Variants of a nanobody against a bacterial CRM domain-containing protein

Target, a bacterial CRM domain-containing protein: MAYELSPKQRKFLSGMAHSLSPVVQVGAAGLTESVFAAVSEALRRHELIKVKLPKVDSAAERHALYDTLIEGSEALRVALLGRVAVIYKPRGKDLPDKPRIQLP

Starting nanobody, numbered sequentially along the chain: EVQLVESGGGLVQPGRSLTLSCAASLFNVRYYAMGWYRQAPGKQRELVAAISVEGINYADSVKGRFTISRDNAKNSIYLQMNSLRPEDTALYYCAIAPRLPRDLSRTVKVIYWGQGTQVTVSS

Predicted starting complex, target first:
Amino acid sequence: MAYELSPKQRKFLSGMAHSLSPVVQVGAAGLTESVFAAVSEALRRHELIKVKLPKVDSAAERHALYDTLIEGSEALRVALLGRVAVIYKPRGKDLPDKPRIQLP
Amino acid sequence: EVQLVESGGGLVQPGRSLTLSCAASLFNVRYYAMGWYRQAPGKQRELVAAISVEGINYADSVKGRFTISRDNAKNSIYLQMNSLRPEDTALYYCAIAPRLPRDLSRTVKVIYWGQGTQVTVSS
């Protein structure tokens, strides 16, 4: 079953993400396994993260990188703001010090 | 629009060689895991070879005969196919995948497919 965020949920997460700093930066080597490992760990910890994408020549390529990041991390789309990808992956349960994000 | 365009297919006799090319537009091949897949009539599409900055993987059936390469300046990947056999007959597709497959027996979700180029190995 494909899970998609509603427009309301996406707006909620975008607002929540406004104050976040990128926790992963994708360098000139692109979407490597070490990048995906860092993204997966960050998603397990935070559920909602920002990832800084490399500078590319076109919006089409920026969206292709975002698509690739989403598929490779099995995350949900929240927003693509210039070079900053906002992605979300809910946990199944709370962590002791990091409760799950409650969606509207 | 992102496009992957394959070329270089054809009809060849067993034991001969072909080089397939895949030119990408609107994105930089060096940022992705890319690969060649093939589909013979009546069979499922299977991975042949994959490449990223982190390494190269080959299916066992082509190891030692096929070589995948990438040319960042031409924004292309290639498949050099040597010692071709009739069982290599298939429609060959260039693809972008999110990750380099480490276990070639596992399905990796492909994000973008090319249109395919036919390779036929026959006497």
């Amino acid at each position: 079953m494909a899970y998609e965020l509603s427009p309301k949920q996406r707006k909620f997460l975008s607002g929540m993400a406004h104050s976040l700093s990128p926790v992963v930066q994708v360098g000139a080597a692109g979407l490597t396994e070490s990048v995906f490992a860092a993204v997966s760990e960050a998603l397990r910890r935070h559920e909602l993260i920002k990832v800084k994408l490399p500078k590319v020549d076109s919006a089409a390529e920026r969206h292709a990188l975002y698509d690739t990041l989403i598929e490779g991390s099995e995350a949900l789309r929240v927003a693509l703001l210039g070079r900053v990808a906002v992605i979300y992956k809910p946990r199944g349960k709370d962590l002791p010090d990091k409760p799950r994000i409650q969606l509207p | 629009e992102v496009q992957l365009v394959e070329s270089g297919g054809g009809l060849v006799q067993p034991g001969r060689s072909l080089t397939l090319s895949c030119a990408a537009s609107l994105f930089n091949v060096r940022y992705y895991a890319m690969g060649w897949y093939r589909q013979a009539p009546g069979k499922q599409r299977e991975l042949v070879a994959a490449i990223s900055v982190e390494g190269i993987n080959y299916a066992d059936s082509v190891k030692g005969r096929f070589t995948i390469s990438r040319d960042n300046a031409k924004n292309s990947i290639y498949l050099q196919m040597n010692s071709l056999r009739p069982e290599d007959t298939a429609l060959y597709y260039c693809a972008i995948a999110p990750r380099l497959p480490r276990d070639l027996s596992r399905t990796v979700k492909v994000i973008y497919w090319g249109q395919g180029t036919q390779v036929t190995v026959s006497s």

Every structure and outcome here was computed, and none was measured at the bench.

The first mutation, R99S, removed a CDR3 arginine that formed a salt bridge with target Glu33, lay against Phe36 and Gly72, and hydrogen-bonded to the Gly72 backbone. Predicted recognition of the target was poorer, so the starting design remained the baseline. The variant could not be placed reliably, but serine was probably too short to reach those partners.

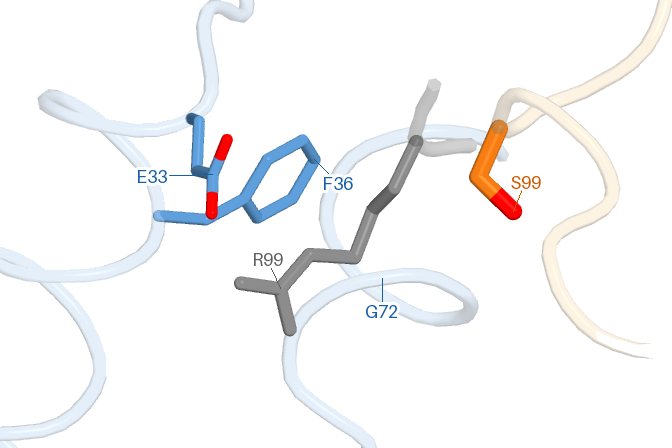
R99S near target Glu33, Phe36 and Gly72, with the old side chain gray, the new one orange and target residues blue. In every panel, a dashed line is a polar contact in that particular model; some don't hold up in repeat predictions, and the text doesn't count them.

Y31F took the hydroxyl off a CDR1 tyrosine that rested on target Ala28, Gly30 and Pro54 and shared a backbone hydrogen bond with Leu31. Computed affinity came out even with the baseline, and tyrosine stayed. Phenylalanine lost the hydrogen bond but kept the packing and added target Val56, Glu61 and Leu65, suggesting that the hydroxyl was dispensable.

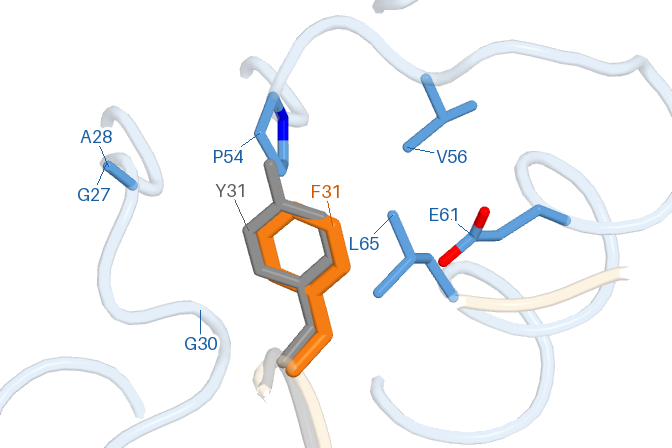
Y31F among target residues including Ala28, Gly30, Pro54 and Val56.

In CDR3, K109H replaced a lysine that lay against target Glu71 and formed a salt bridge with it. The substitution reduced predicted affinity and was dropped. No dependable pose emerged, though histidine, shorter and mostly uncharged, would be a poorer partner for a carboxylate.

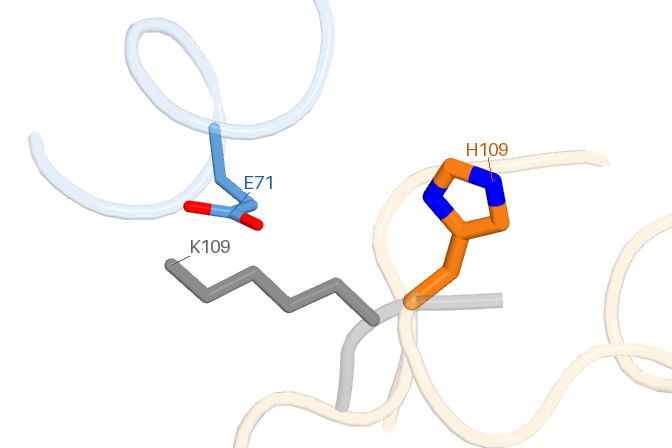
K109H beside target Glu71.

L100K put a positive charge in place of a CDR3 leucine that only grazed target Glu33. The prediction classed it as affinity-lowering, and leucine stayed. With the binding geometry uncertain, the cause was unclear, but a nearby glutamate was evidently not enough to make lysine useful.

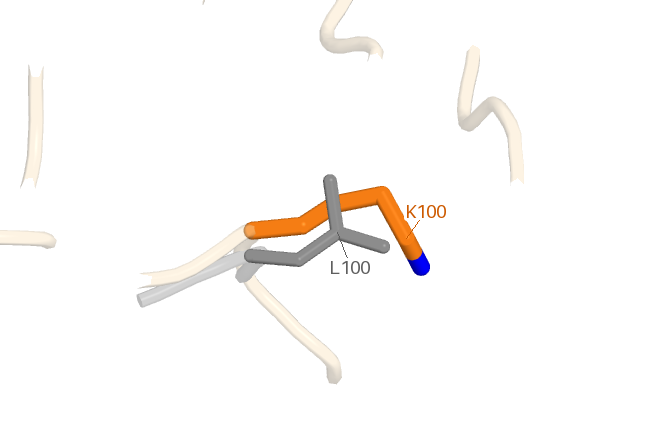
L100K in the binder's CDR3.

Y112W enlarged a CDR3 aromatic that touched target Ala64 and hydrogen-bonded to Asp67. With tryptophan introduced, binding was expected to stay about the same, and the baseline stood. Its contacts could not be assigned with confidence, although another large ring might cover the same stretch of helix.

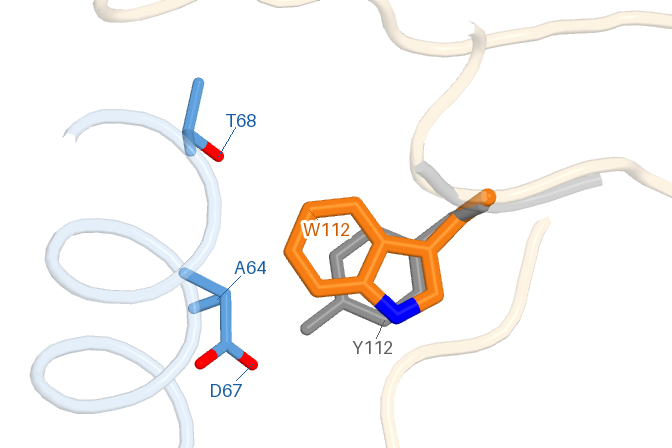
Y112W beside target Ala64, Asp67 and Thr68.

Y31M exchanged the CDR1 ring resting on target Ala28, Gly30 and Pro54 for a flexible hydrophobic chain. The complex was predicted to form as readily as before, and tyrosine was retained. Methionine still met Gly30 and Pro54, without the Ala28 contact or the backbone bond to Leu31, so aromaticity seemed unnecessary.

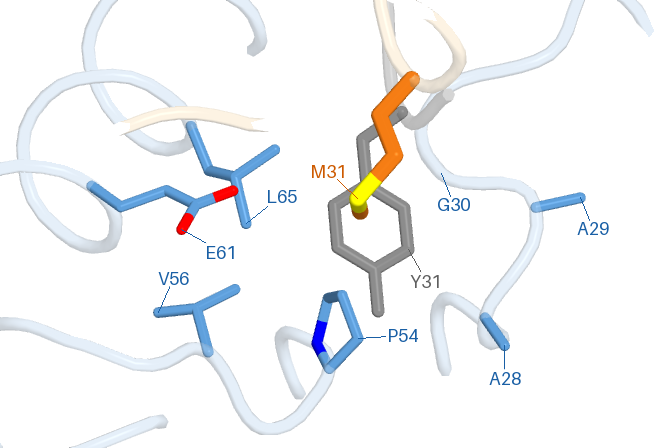
Y31M among target residues including Ala28, Gly30 and Pro54.

Y31N offered the same target patch, around Gly30 and Pro54, a small polar amide. Modelled recognition of the target was poorer, and the variant was set aside. Its pose was uncertain, but taken with phenylalanine and methionine, the result suggested a need for nonpolar bulk here.

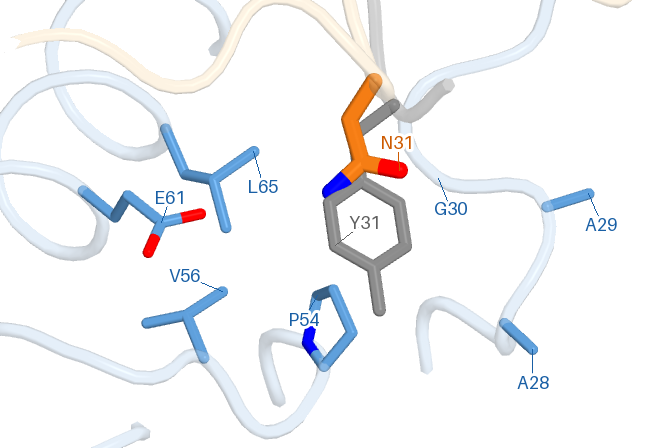
N-for-Y replacement Y31N near target Ala28, Gly30, Pro54 and Leu65.

L100F placed an aromatic ring where the CDR3 leucine brushed target Glu33. Its predicted affinity came out ahead, and it became the baseline. Phe100 made no persistent target contact, but binder Pro98 gained contacts with target Phe36 and Thr68, while binder Arg99 lost its packing against Gly72. The benefit may have been indirect, through the shape of the loop.

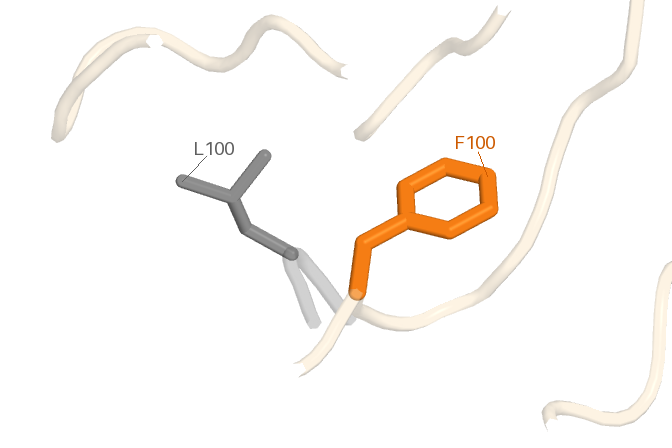
L100F in the binder's CDR3.

On that background, Y32F removed the hydroxyl from a CDR1 tyrosine lying against Leu65 and Thr68 of a target helix. The substitution reduced computed affinity and was not kept. There was no trustworthy pose, and the tyrosine's contacts included no hydrogen bond that would explain the loss.

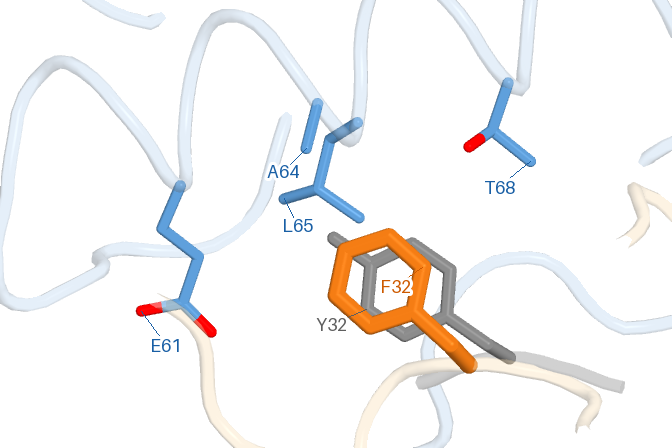
Y32F near target Glu61, Ala64, Leu65 and Thr68.

In CDR2, V53S put a small polar residue in place of a valine that skimmed target Ala29 and Thr32. The variant was predicted to be affinity-enhancing, and V53S joined L100F in the baseline. Ser53 settled against Ala29 and hydrogen-bonded to its backbone, although binder Tyr112 lost its packing against target Ala64. A small hydroxyl plausibly suited the exposed backbone of this target loop better than valine's methyl groups.

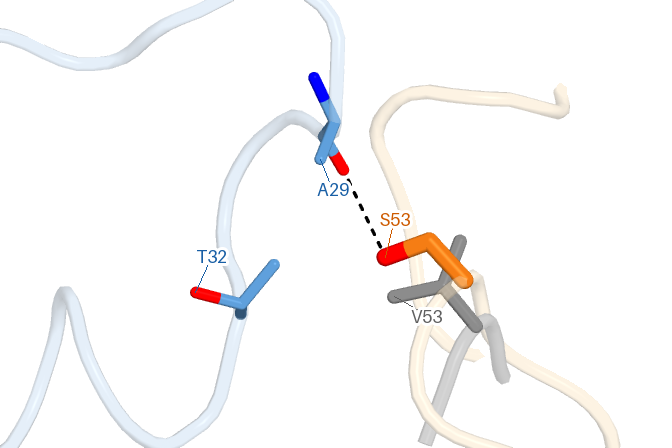
V53S beside target Ala29 and Thr32.

Y112G deleted the CDR3 tyrosine side chain, by now only in glancing contact with target Ala64 and Asp67. With glycine there, binding was expected to weaken greatly, so tyrosine stayed. The variant had no reliable placement, and such light contacts hardly explained the loss. The ring may also have supported CDR3, or glycine may have left the loop too flexible.

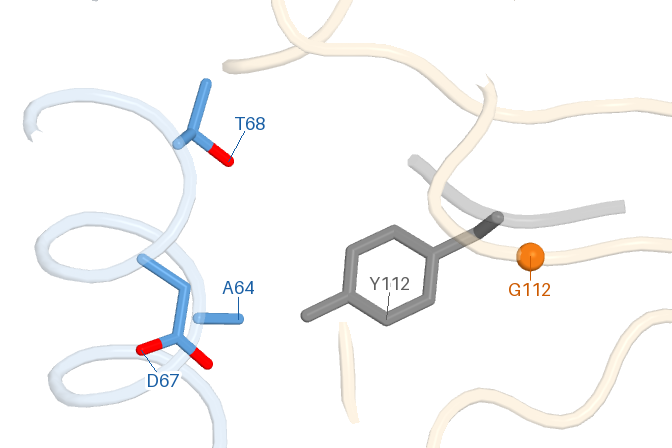
Y112G beside target Ala64, Asp67 and Thr68.

R99P replaced the CDR3 arginine, which in this baseline lay against target Glu33 and Phe36 and hydrogen-bonded to the Gly72 backbone. The complex was predicted to form far less readily, and arginine was retained. No clear pose resulted. Proline lacks arginine's reach, charge and hydrogen-bond donors, and its constrained backbone may also have distorted the loop.

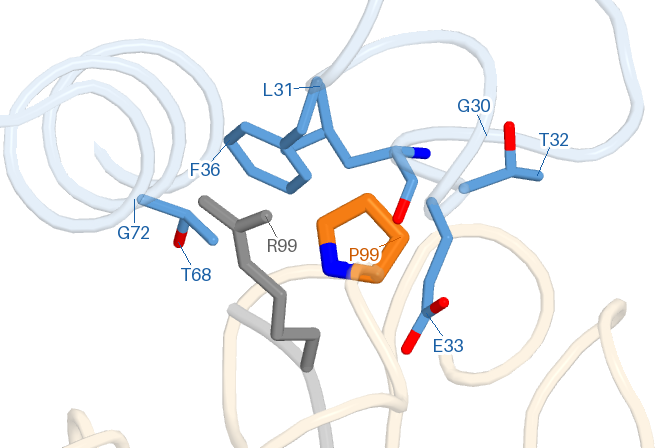
R99P laid onto the baseline pose, near target residues including Glu33, Phe36 and Gly72.

S53L swapped the CDR2 serine bonded to the backbone of target Ala29 for a larger hydrophobic residue. Predicted recognition was far poorer, and serine stayed. Leucine lay against target Gly30, Leu31 and Thr32 instead, while binder Tyr31 lost contact with target Val56. Despite some contacts gained elsewhere, the extra bulk and missing hydroxyl probably made for a worse fit against this loop.

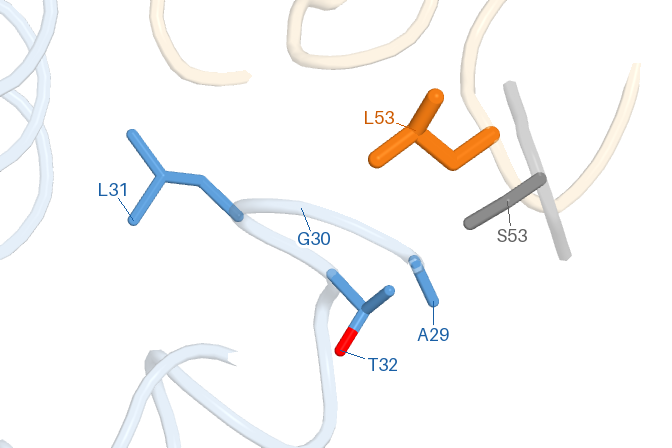
S53L beside target Ala29, Gly30, Leu31 and Thr32.

S53T kept a hydroxyl at the position facing target Ala29 and added a methyl group. Computed affinity came out behind the baseline, which was unchanged. Threonine only brushed Ala29 and Thr32, without the hydrogen bond, and binder Arg99 lost contact with target Phe36. As with valine, branching near the backbone may have prevented a close approach.

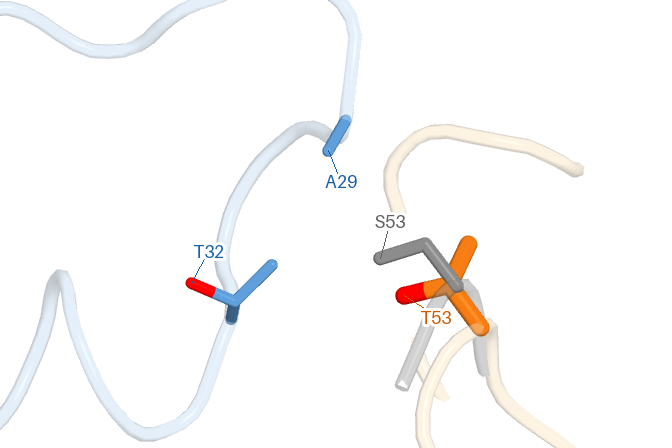
S53T beside target Ala29 and Thr32.

A97L enlarged a CDR3 alanine that had no persistent target contact. The substitution enhanced predicted affinity and was carried into the baseline. Leu97 itself only grazed target Thr68, but binder Val2, Arg99 and Tyr112 gained packing against target Ala60, Gly72 and Ala64, respectively. Binder Ser53 and Glu54 lost hydrogen bonds to the backbones of target Ala29 and Ser34, and binder Pro98 left Phe36. This mixed exchange suggested a resettling of the interface without clearly explaining the gain.

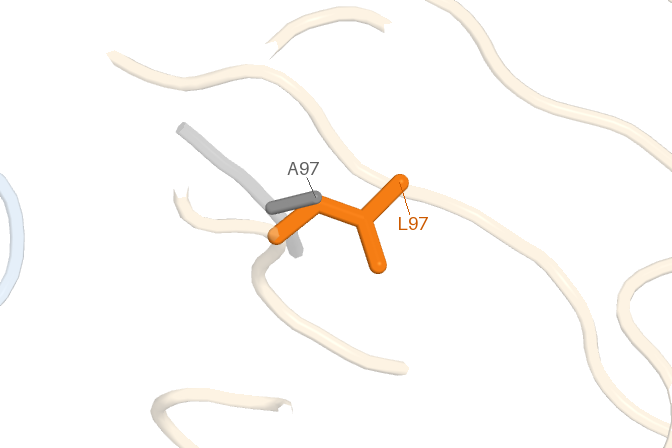
A97L in the binder's CDR3.

L97S replaced that leucine, at the edge of target Thr68, with a small polar residue. The prediction classed it as affinity-preserving, and leucine stayed. Ser97 had no lasting target contact. Binder Ser53 regained its bond to target Ala29 and binder Phe27 moved from target Glu61 to Ala64, while binder Val2 and Lys109 lost packing against Ala60 and Glu71. Since serine did about as well, hydrophobic bulk alone was unlikely to explain leucine's advantage over alanine.

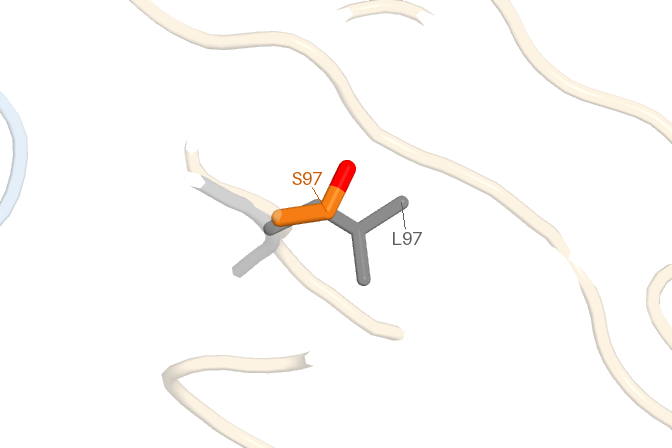
L97S in the binder's CDR3.

The best design carried V53S, A97L and L100F. Its predicted binding was far better than that of the starting nanobody, with moderate confidence in the modelled interface.

Final sequence: EVQLVESGGGLVQPGRSLTLSCAASLFNVRYYAMGWYRQAPGKQRELVAAISSEGINYADSVKGRFTISRDNAKNSIYLQMNSLRPEDTALYYCAILPRFPRDLSRTVKVIYWGQGTQVTVSS

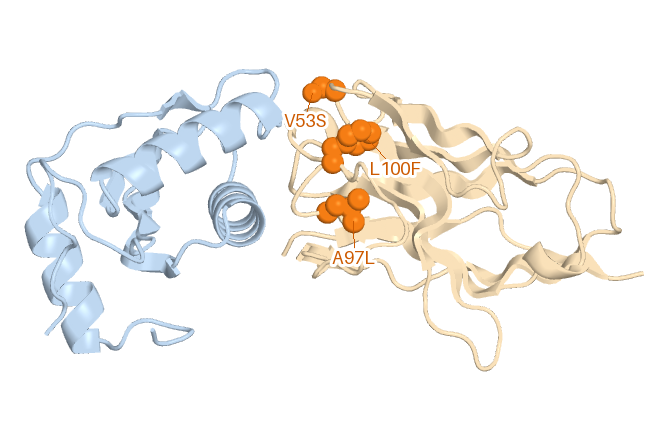
The final complex, with the target pale blue, the binder pale orange and the side chains that differ from the start as orange spheres.

Overall, the predictions favored a binder that met the target's acidic helical residues with long, basic CDR3 side chains: Arg99 at target Glu33, Phe36 and Gly72, and Lys109 at Glu71, which binder Pro98 and Ile111 also touched. They favored a large aromatic at binder position 112, near target Ala64 and Asp67. In CDR1, position 31 accepted tyrosine, phenylalanine or methionine against target Gly30 and Pro54, whereas position 32 preferred tyrosine to phenylalanine against Leu65 and Thr68. Serine was the best residue tried at binder position 53, facing the target's Ala29 loop. Phenylalanine at 100 and leucine or serine at 97 were favored despite little direct contact.

The changes to avoid, by these predictions, were losing the long basic side chains at 99 and 109, putting a small polar residue at 31 or lysine at 100, and adding a branch at 53. The heaviest predicted costs came with proline at 99, glycine at 112 and leucine at 53.